# Designing an antibody Fv against a Paenibacillus carrier domain

The target is a carrier domain-containing protein from Paenibacillus.

Target sequence: MTNSTDQALFQTVREAVVTVMKRNVELNENTKLSDEGLDSITTVRLLVQLEKKLSIQFREEDLTLDNFVTISSIMAMLGKYGVTA

Starting Fv, numbered sequentially along each chain: VH: EVQLQESGPSLVKPSQTLSLTCSVTGDFIRSLLLSWIRKFPGNKLEYMGYIFVFGERHYHPSLKSRISITRDTSKNQHYLQLSSVTTEDTATYYCANLPYDYWGEGTLVTVSA VL: DIVLTQSPATLSVTPGDSVSLSCRASQSIDSDLHWYQQKSHESPRLLIKYANELESGIPSRFSGSGSGTDFTLSINSVETEDFGMYFCQQDYTKLITFGGGTKLEIK

Computed backbone of the complex, before any changes:
Amino acid sequence: MTNSTDQALFQTVREAVVTVMKRNVELNENTKLSDEGLDSITTVRLLVQLEKKLSIQFREEDLTLDNFVTISSIMAMLGKYGVTA
Amino acid sequence: EVQLQESGPSLVKPSQTLSLTCSVTGDFIRSLLLSWIRKFPGNKLEYMGYIFVFGERHYHPSLKSRISITRDTSKNQHYLQLSSVTTEDTATYYCANLPYDYWGEGTLVTVSA
Amino acid sequence: DIVLTQSPATLSVTPGDSVSLSCRASQSIDSDLHWYQQKSHESPRLLIKYANELESGIPSRFSGSGSGTDFTLSINSVETEDFGMYFCQQDYTKLITFGGGTKLEIK
Repeated sequence: MTNSTDQALFQTVREAVVTVMKRNVELNENTKLSDEGLDSITTVRLLVQLEKKLSIQFREEDLTLDNFVTISSIMAMLGKYGVTA
Repeated sequence: EVQLQESGPSLVKPSQTLSLTCSVTGDFIRSLLLSWIRKFPGNKLEYMGYIFVFGERHYHPSLKSRISITRDTSKNQHYLQLSSVTTEDTATYYCANLPYDYWGEGTLVTVSA
Repeated sequence: DIVLTQSPATLSVTPGDSVSLSCRASQSIDSDLHWYQQKSHESPRLLIKYANELESGIPSRFSGSGSGTDFTLSINSVETEDFGMYFCQQDYTKLITFGGGTKLEIK
């Protein structure tokens, strides 16, 4: 187990969130993304960005509100796709 | 890559409900937020509303009392219902993803007695 | 409502001319403006997203510029296949709106 793998995945997800939000927001792994302005439109953009950056295809069953509350929850969901930390 | 196809009646009588289906195939991620747009005679485009996979809906305020957008995830289909139609609802109806880089072929709906 | 005003309403040009189409927003929409072409009997086709990002497969003679309230679609050396309707669209808010369109016609 390496913290560098967790840190790399965190930075990848954080960069994708910042890109789709189009503003510098202070984000840690526990920041509630809806409080920072993530909505339906930006969530779709985020998913497309993550598929591209990580070379994955999301399954519909994994696309739930609970999986997109924080960066930490997104990372936990991504573990199902072999992009673990 | 996603493919979108509208289907439904081409003729509807005034006061009836217009019901259309959008069938989606291919890349499911781009169908998570699906919009309905219509084009009136005279080349005017109007956004009608969208549905998001998490259940959120948004409707154009001028249509809010008459519009319903729903989804059947098992069939990968989205539905538009517009009640109490008048001749002013005659238009070509499209479904499209976000961003609107994939559009259905459109279906002309005429509202006439 | 965010109103998008397109001008001119009609633009008549000779193939080979370079042209600019204007879209003005009633309030700042940052760069959340997208451009579409619609030819007769076709669905709209995305040309430019986020004000200046050329969509894959669109010829490089198309370009977009602007931010805030004033946006421009430019076509360098218009070709005969370019005539048709051009629309701008914003998704800065949930209430998505379109401009009234510019008809590009070839004489």

All structures and binding outcomes here are computed predictions rather than laboratory measurements.

## 1. VH position 56

Does changing VH glutamate 56 to aspartate make a stronger or a weaker candidate than the starting design?

Prediction: Neither; it seems equivalent.

In CDR-H2, Glu56 hydrogen-bonds to the target's Ser40, and the shorter Asp56 does the same. Either carboxylate apparently reaches its partner. The starting design remains the current lead.

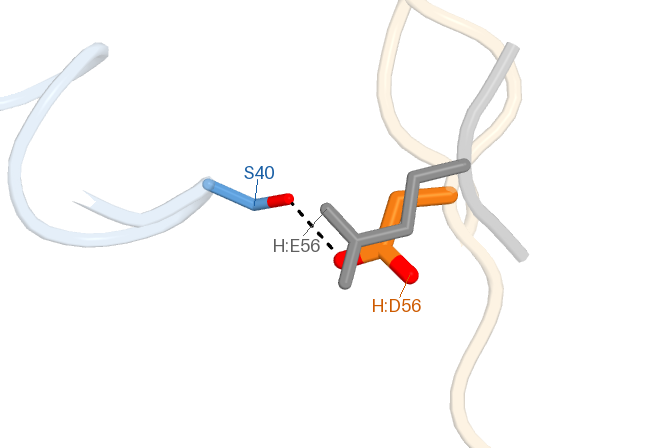
VH glutamate 56 to aspartate beside the target's Ser40, with the old side chain gray, the new one orange and target residues blue. Only one of the repeated predictions is pictured each time, with dashes for its possible hydrogen bonds; the text counts only contacts that most of the models share.

## 2. VL position 32

Does changing VL aspartate 32 to serine give the target a stronger partner than the current lead?

Prediction: No, an equivalent one.

Asp32 in CDR-L1 forms a salt bridge with the target's Lys22, whereas serine finds no lasting contact. Meanwhile, VH Pro99 settles against the target's Arg45. That may compensate, or the bridge may be worth little. Aspartate stays.

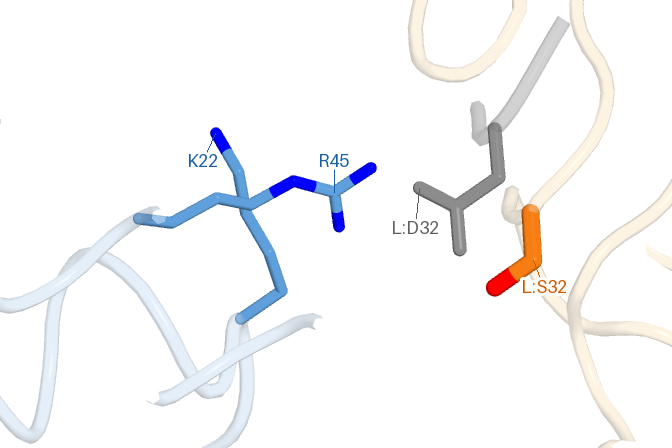
VL aspartate 32 to serine, with the target's Lys22 and Arg45.

## 3. VH positions 32 and 98

With VH leucine 32 to tyrosine and VH leucine 98 to glutamine, does the design bind more tightly or more loosely?

Prediction: More tightly than the current lead.

Leu32 in CDR-H1 touches only the target's Leu63. Tyr32 keeps that contact, extends to Val44 and Leu47, and hydrogen-bonds to Glu51. In CDR-H3, Gln98 gives up leucine's contact with the target's Ile41. Nearby, VH Ile29 leaves the target while VH Arg30 and Val53 gain contacts.

A ring tipped with a hydroxyl suits a hydrophobic patch bordered by an acid, so tyrosine is the plausible contributor, but the paired changes cannot be credited separately. Both enter the current lead.

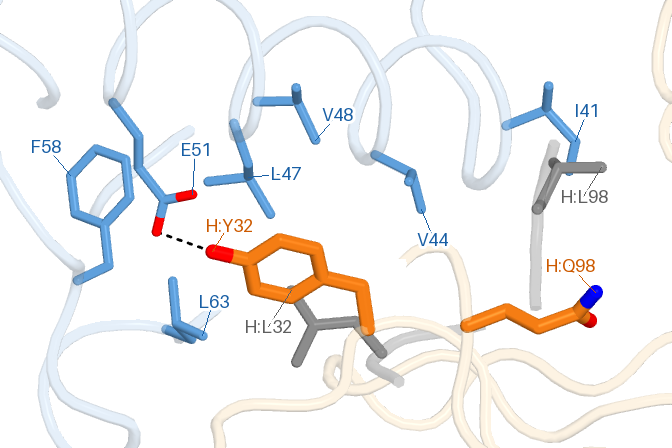
VH leucine 32 to tyrosine and leucine 98 to glutamine, with the target's Ile41, Val44, Leu47, Glu51 and Leu63.

## 4. VH position 52

Where does VH phenylalanine 52 to aspartate stand relative to the current lead?

Prediction: Level with it.

Phe52 in CDR-H2 lies against the target's Ser40, Thr43 and Val44. Aspartate reaches only Ser40 but adds a hydrogen bond to it. VH Val53 picks up Val44, while VH Tyr50 loses its own bond to Ser40. The gains and losses seem to cancel, and the change is not kept.

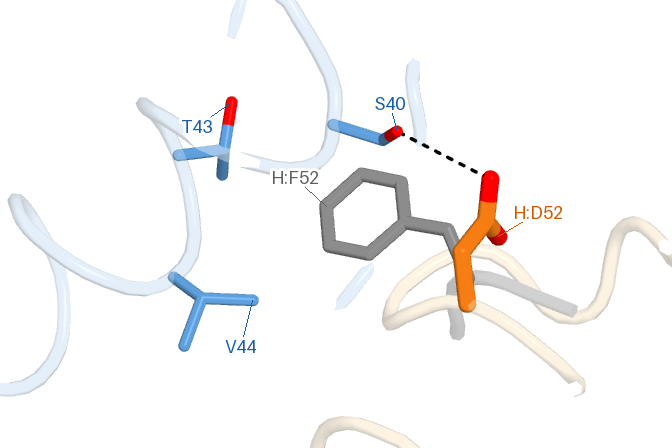
VH phenylalanine 52 to aspartate, with the target's Ser40, Thr43 and Val44.

## 5. VH position 54

Claim: changing VH phenylalanine 54 to aspartate makes a better binder. Agree or disagree?

Prediction: Disagree; it is expected to bind worse.

Phe54, also in CDR-H2, nestles among the target's Thr43, Leu63, Thr64, Leu65 and Phe68. Aspartate retains only Leu65. A small, charged side chain probably covers this largely nonpolar surface poorly, so phenylalanine stays.

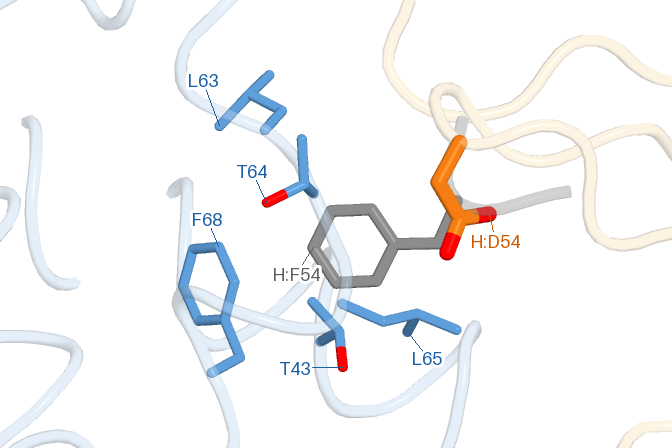
VH phenylalanine 54 to aspartate, with the target's Thr43, Leu63, Thr64, Leu65 and Phe68.

## 6. VH position 52

How would you describe the impact of VH phenylalanine 52 to histidine on binding?

Prediction: Positive, most likely.

Histidine gives up phenylalanine's contacts with the target's Thr43 and Val44, but stays against Ser40 and hydrogen-bonds to its backbone. VH Tyr32 also gains packing against the target's Glu51, and VH Thr73 against Glu60.

Aspartate bonded to Ser40 without any benefit, so a hydrogen bond alone is not the explanation. Histidine may succeed by supplying one from a ring, without a negative charge. His52 joins the current lead.

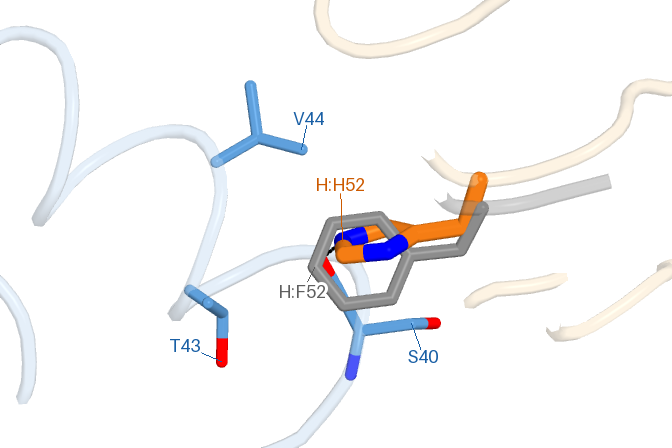
VH phenylalanine 52 to histidine, with the target's Ser40, Thr43 and Val44.

## 7. VH positions 32 and 100

Do VH tyrosine 32 to leucine and VH tyrosine 100 to leucine together make a stronger or a weaker candidate?

Prediction: Much weaker, it seems.

Tyr32 spans the target's Val44, Leu47, Val48 and Leu63, while Tyr100 in CDR-H3 rests on Val48. Both hydrogen-bond to the target's Glu51, which leucine's side chain cannot do. Leu32 only grazes Leu63, and Leu100 has no stable contact.

The Fv shifts, and the salt bridge from VH Arg71 to the target's Glu60 is lost. The tyrosines may help set the binding orientation, though this design cannot divide the loss between them. Both stay.

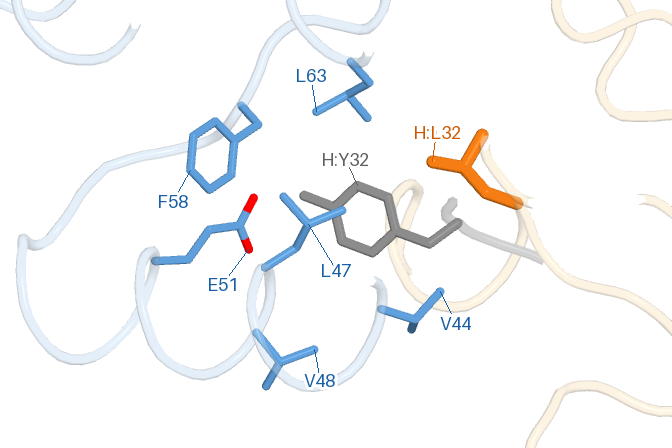
VH tyrosine 32 to leucine, with the target's Val44, Leu47, Val48, Glu51 and Leu63.

## 8. VH positions 32 and 100

Do VH tyrosine 32 to glutamate and VH tyrosine 100 to histidine give the target a stronger partner?

Prediction: No, a far weaker one.

No reliable binding arrangement emerges, so there are no new contacts to interpret. Glu32 would bring a negative charge toward hydrophobic residues and the target's Glu51, and His100 might be too short to replace tyrosine's hydrogen bond. These remain guesses, and the current lead stands.

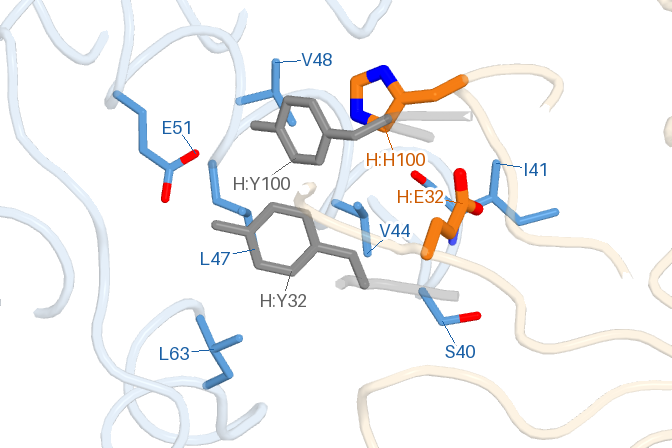
VH tyrosine 32 to glutamate and tyrosine 100 to histidine, with target residues including Val44, Leu47, Val48 and Glu51.

## 9. VH positions 32 and 50

With VH tyrosine 32 to lysine and VH tyrosine 50 to lysine, is binding tighter or looser than in the current lead?

Prediction: Far looser.

Again the Fv cannot be placed with confidence. Lys32 could in principle pair with the target's Glu51, but it lacks tyrosine's broad face. Tyr50 in CDR-H2 only brushes the target's Ser40 and Ile41, though it might support neighboring loops. Either change could be responsible, and neither is kept.

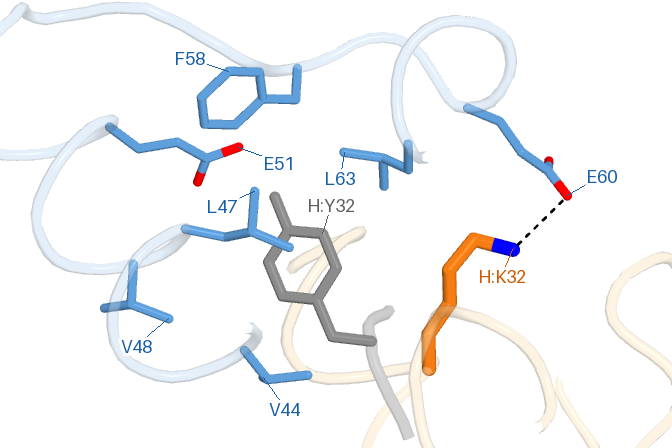
VH tyrosine 32 to lysine, with the target's Val44, Leu47, Val48, Glu51 and Leu63.

## 10. VH position 33

Where does VH leucine 33 to tyrosine stand in terms of binding?

Prediction: Behind the current lead.

Leu33 in CDR-H1 sits against the target's Val44. Tyrosine keeps that contact and adds Ile41, while VH His52 also reaches Val44. The contacts do not explain the decline, although the larger ring may fit awkwardly. Leucine stays.

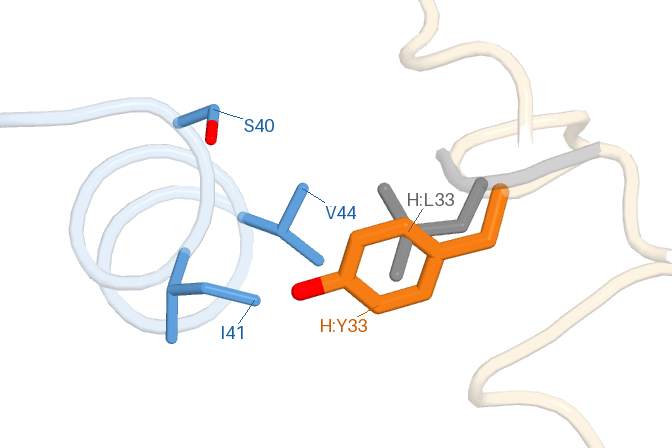
VH leucine 33 to tyrosine, with the target's Ser40, Ile41 and Val44.

## 11. VH position 53

Claim: VH valine 53 to alanine improves on the current lead. Agree or disagree?

Prediction: Disagree; modelled binding is worse.

Val53 in CDR-H2 meets the target's Leu63, whereas alanine merely skims Val44. VH His52 and His58 lose their hydrogen bonds to the target's Ser40, and VH Arg71 loses its bridge to Glu60. Valine's branched side chain may brace the loop so that these polar groups line up. It is retained.

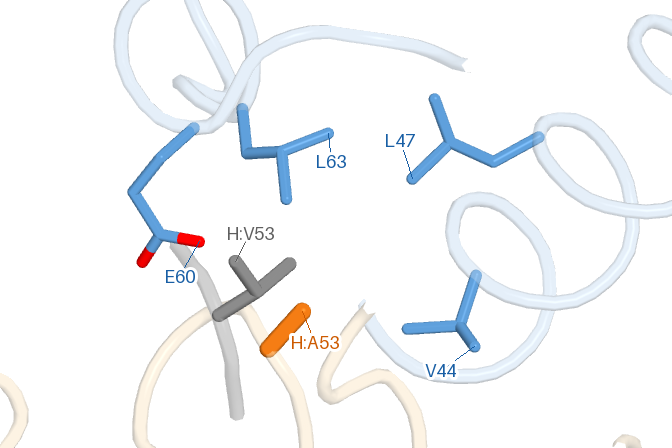
VH valine 53 to alanine, with the target's Val44, Leu47, Glu60 and Leu63.

## 12. VL position 94

What impact does VL lysine 94 to threonine have on binding?

Prediction: A positive one, most likely.

Lys94 in CDR-L3 contacts the target's Ile41 and makes no salt bridge with nearby Asp39. Threonine touches both. VL Ile96 now reaches Ile41 too, and VH His58 packs against the target's Ser40. A compact, uncharged side chain may let the surrounding loops sit closer. Thr94 enters the current lead.

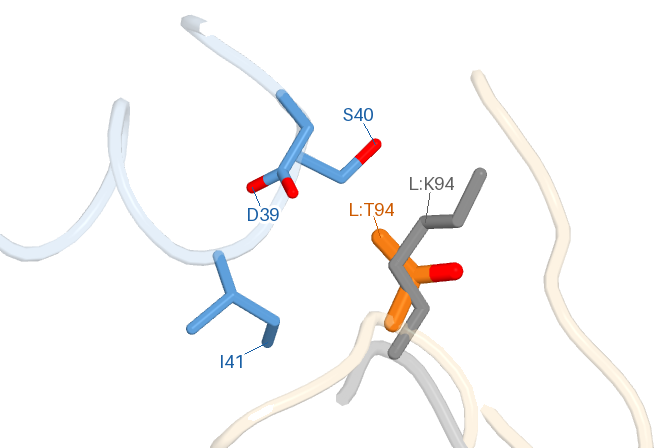
VL lysine 94 to threonine, with the target's Asp39, Ser40 and Ile41.

## 13. VL position 31

Does VL serine 31 to aspartate make a stronger or a weaker candidate?

Prediction: Neither; the two seem equivalent.

Ser31 in CDR-L1 has no persistent contact, and aspartate gains a salt bridge to the target's Lys22. Such bridges can add little when exposed, because water already satisfies both charges. That would also fit the harmless loss of a Lys22 bridge in design 2. Serine stays.

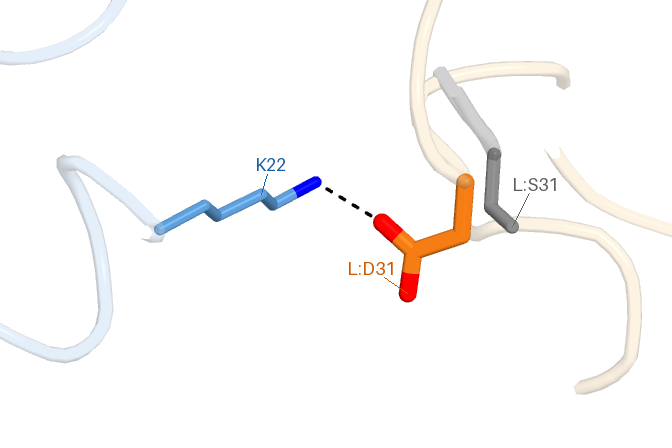
VL serine 31 to aspartate, with the target's Lys22.

## 14. VH position 100

Does VH tyrosine 100 to leucine, on its own, give the target a stronger partner?

Prediction: No, a much weaker one.

In the current lead, Tyr100 hydrogen-bonds to the target's Glu51. With leucine, no dependable complex is predicted, even though VH Tyr32 is intact. This isolates Tyr100 as important, probably through its hydroxyl and reach, and it stays. It also means that designs 7 and 8 cannot establish how much Tyr32 matters by itself.

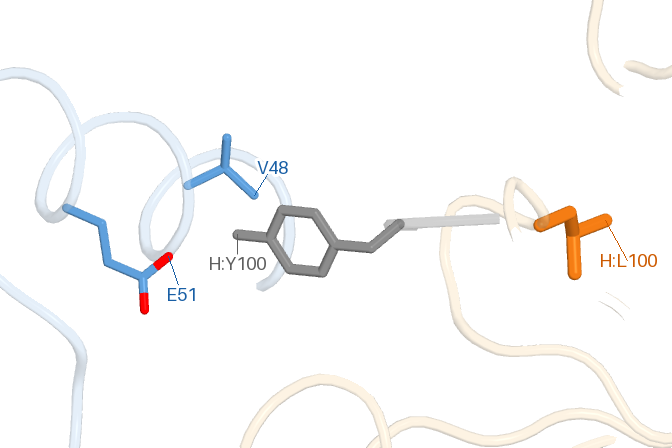
VH tyrosine 100 to leucine, laid onto the earlier design's pose, with the target's Val48 and Glu51.

## 15. VH position 54

Does VH phenylalanine 54 to isoleucine bind more tightly or more loosely than the current lead?

Prediction: Much more loosely.

Isoleucine keeps the target's Leu63, Thr64 and Leu65 but loses Thr43 and Phe68. Other contacts weaken too, including the packing of VH Tyr32 against the target's Glu51. Hydrophobicity alone is apparently insufficient. Since aspartate also fares worse, the site seems to need the reach and flat shape of an aromatic ring. Phe54 stays.

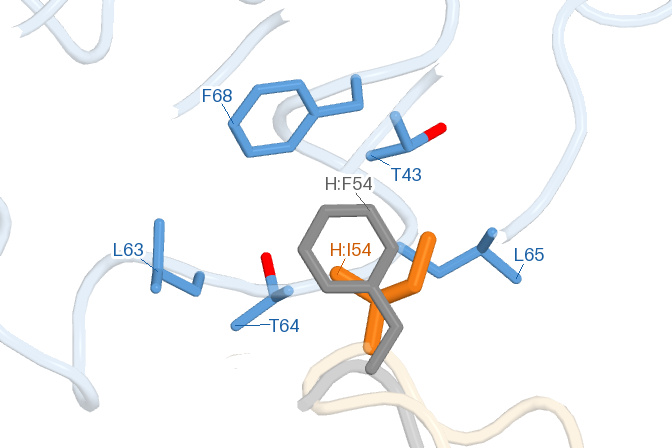
VH phenylalanine 54 to isoleucine, with the target's Thr43, Leu63, Thr64, Leu65 and Phe68.

## 16. VH position 57 and VL position 31

Where do VH arginine 57 to threonine and VL serine 31 to aspartate together place the design?

Prediction: Level with the current lead.

Neither side chain at position 57 in CDR-H2 engages the target steadily, and VL Asp31 again adds a bridge to the target's Lys22. VH Tyr50 gains a hydrogen bond to the target's Ser40 as VH Glu56 loses its own. The contacts seem to be reshuffled without net benefit, and neither change is kept.

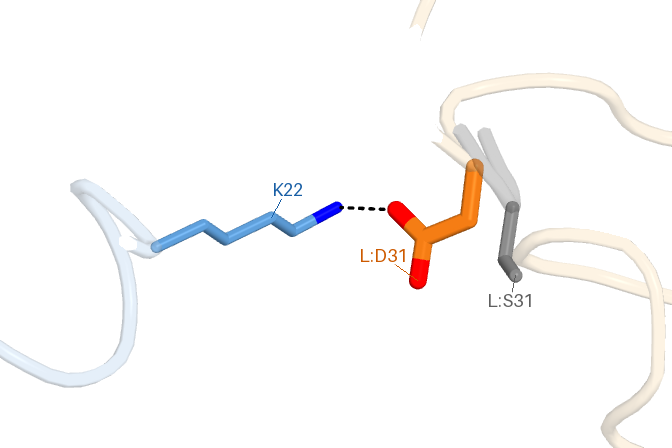
VL serine 31 to aspartate, with the target's Lys22.

## 17. VL position 94

Claim: VL threonine 94 to asparagine makes a better binder. Agree or disagree?

Prediction: Disagree; it is about equal.

Threonine lies against the target's Asp39 and Ile41. Asparagine keeps Asp39 and trades the Ile41 packing for a hydrogen bond to its backbone. Both fit the idea that this position prefers something short, polar and uncharged. Threonine stays.

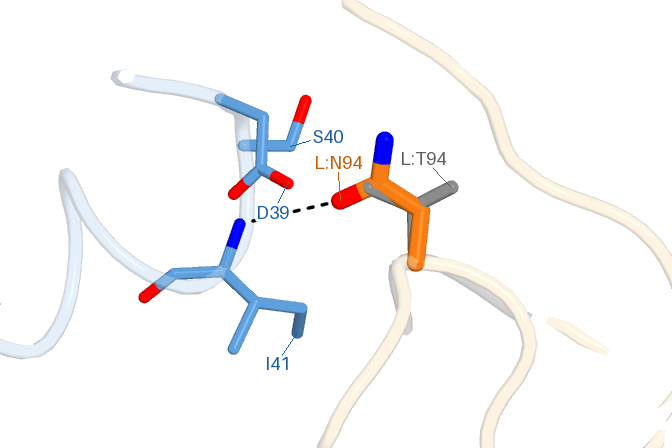
VL threonine 94 to asparagine, with the target's Asp39, Ser40 and Ile41.

## The resulting Fv

The best design overall is design 12, which carries VH Tyr32, His52 and Gln98 together with VL Thr94. It is predicted to bind far better than the starting design, with moderate confidence in the modelled interface.

Final sequence: VH: EVQLQESGPSLVKPSQTLSLTCSVTGDFIRSYLLSWIRKFPGNKLEYMGYIHVFGERHYHPSLKSRISITRDTSKNQHYLQLSSVTTEDTATYYCANQPYDYWGEGTLVTVSA VL: DIVLTQSPATLSVTPGDSVSLSCRASQSIDSDLHWYQQKSHESPRLLIKYANELESGIPSRFSGSGSGTDFTLSINSVETEDFGMYFCQQDYTTLITFGGGTKLEIK

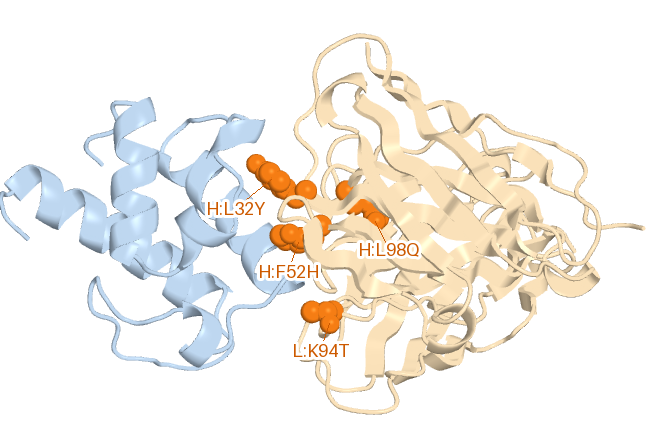
The whole final complex, with the target pale blue, the binder pale orange and side chains that differ from the start as orange spheres.

## What this target wants from a binder

The predictions favor aromatic side chains at key VH positions. Phe54 covers the target's patch around Leu63, Leu65 and Phe68, and Tyr100 hydrogen-bonds to Glu51. Tyr32 bonds to the same glutamate while lying across Val44, Leu47 and Val48, although its contribution is never isolated. Moderately sized hydrophobic residues, VH Leu33 and Val53, complete the packing.

Around the target's Asp39, Ser40 and Ile41, the predictions favor a polar ring at VH 52 and a short, neutral residue at VL 94. Salt bridges join VH Arg30 and Arg71 to the target's Glu60, and VL Asp32 and Asp91 to its Arg45, but their individual worth is uncertain. Adding or removing a bridge to Lys22 makes little predicted difference.

The changes to avoid, on these predictions, are replacing the ring at VH 54 or 100 with an aliphatic side chain, putting an acid at VH 54, shrinking VH 53 to alanine and enlarging VH 33 to tyrosine.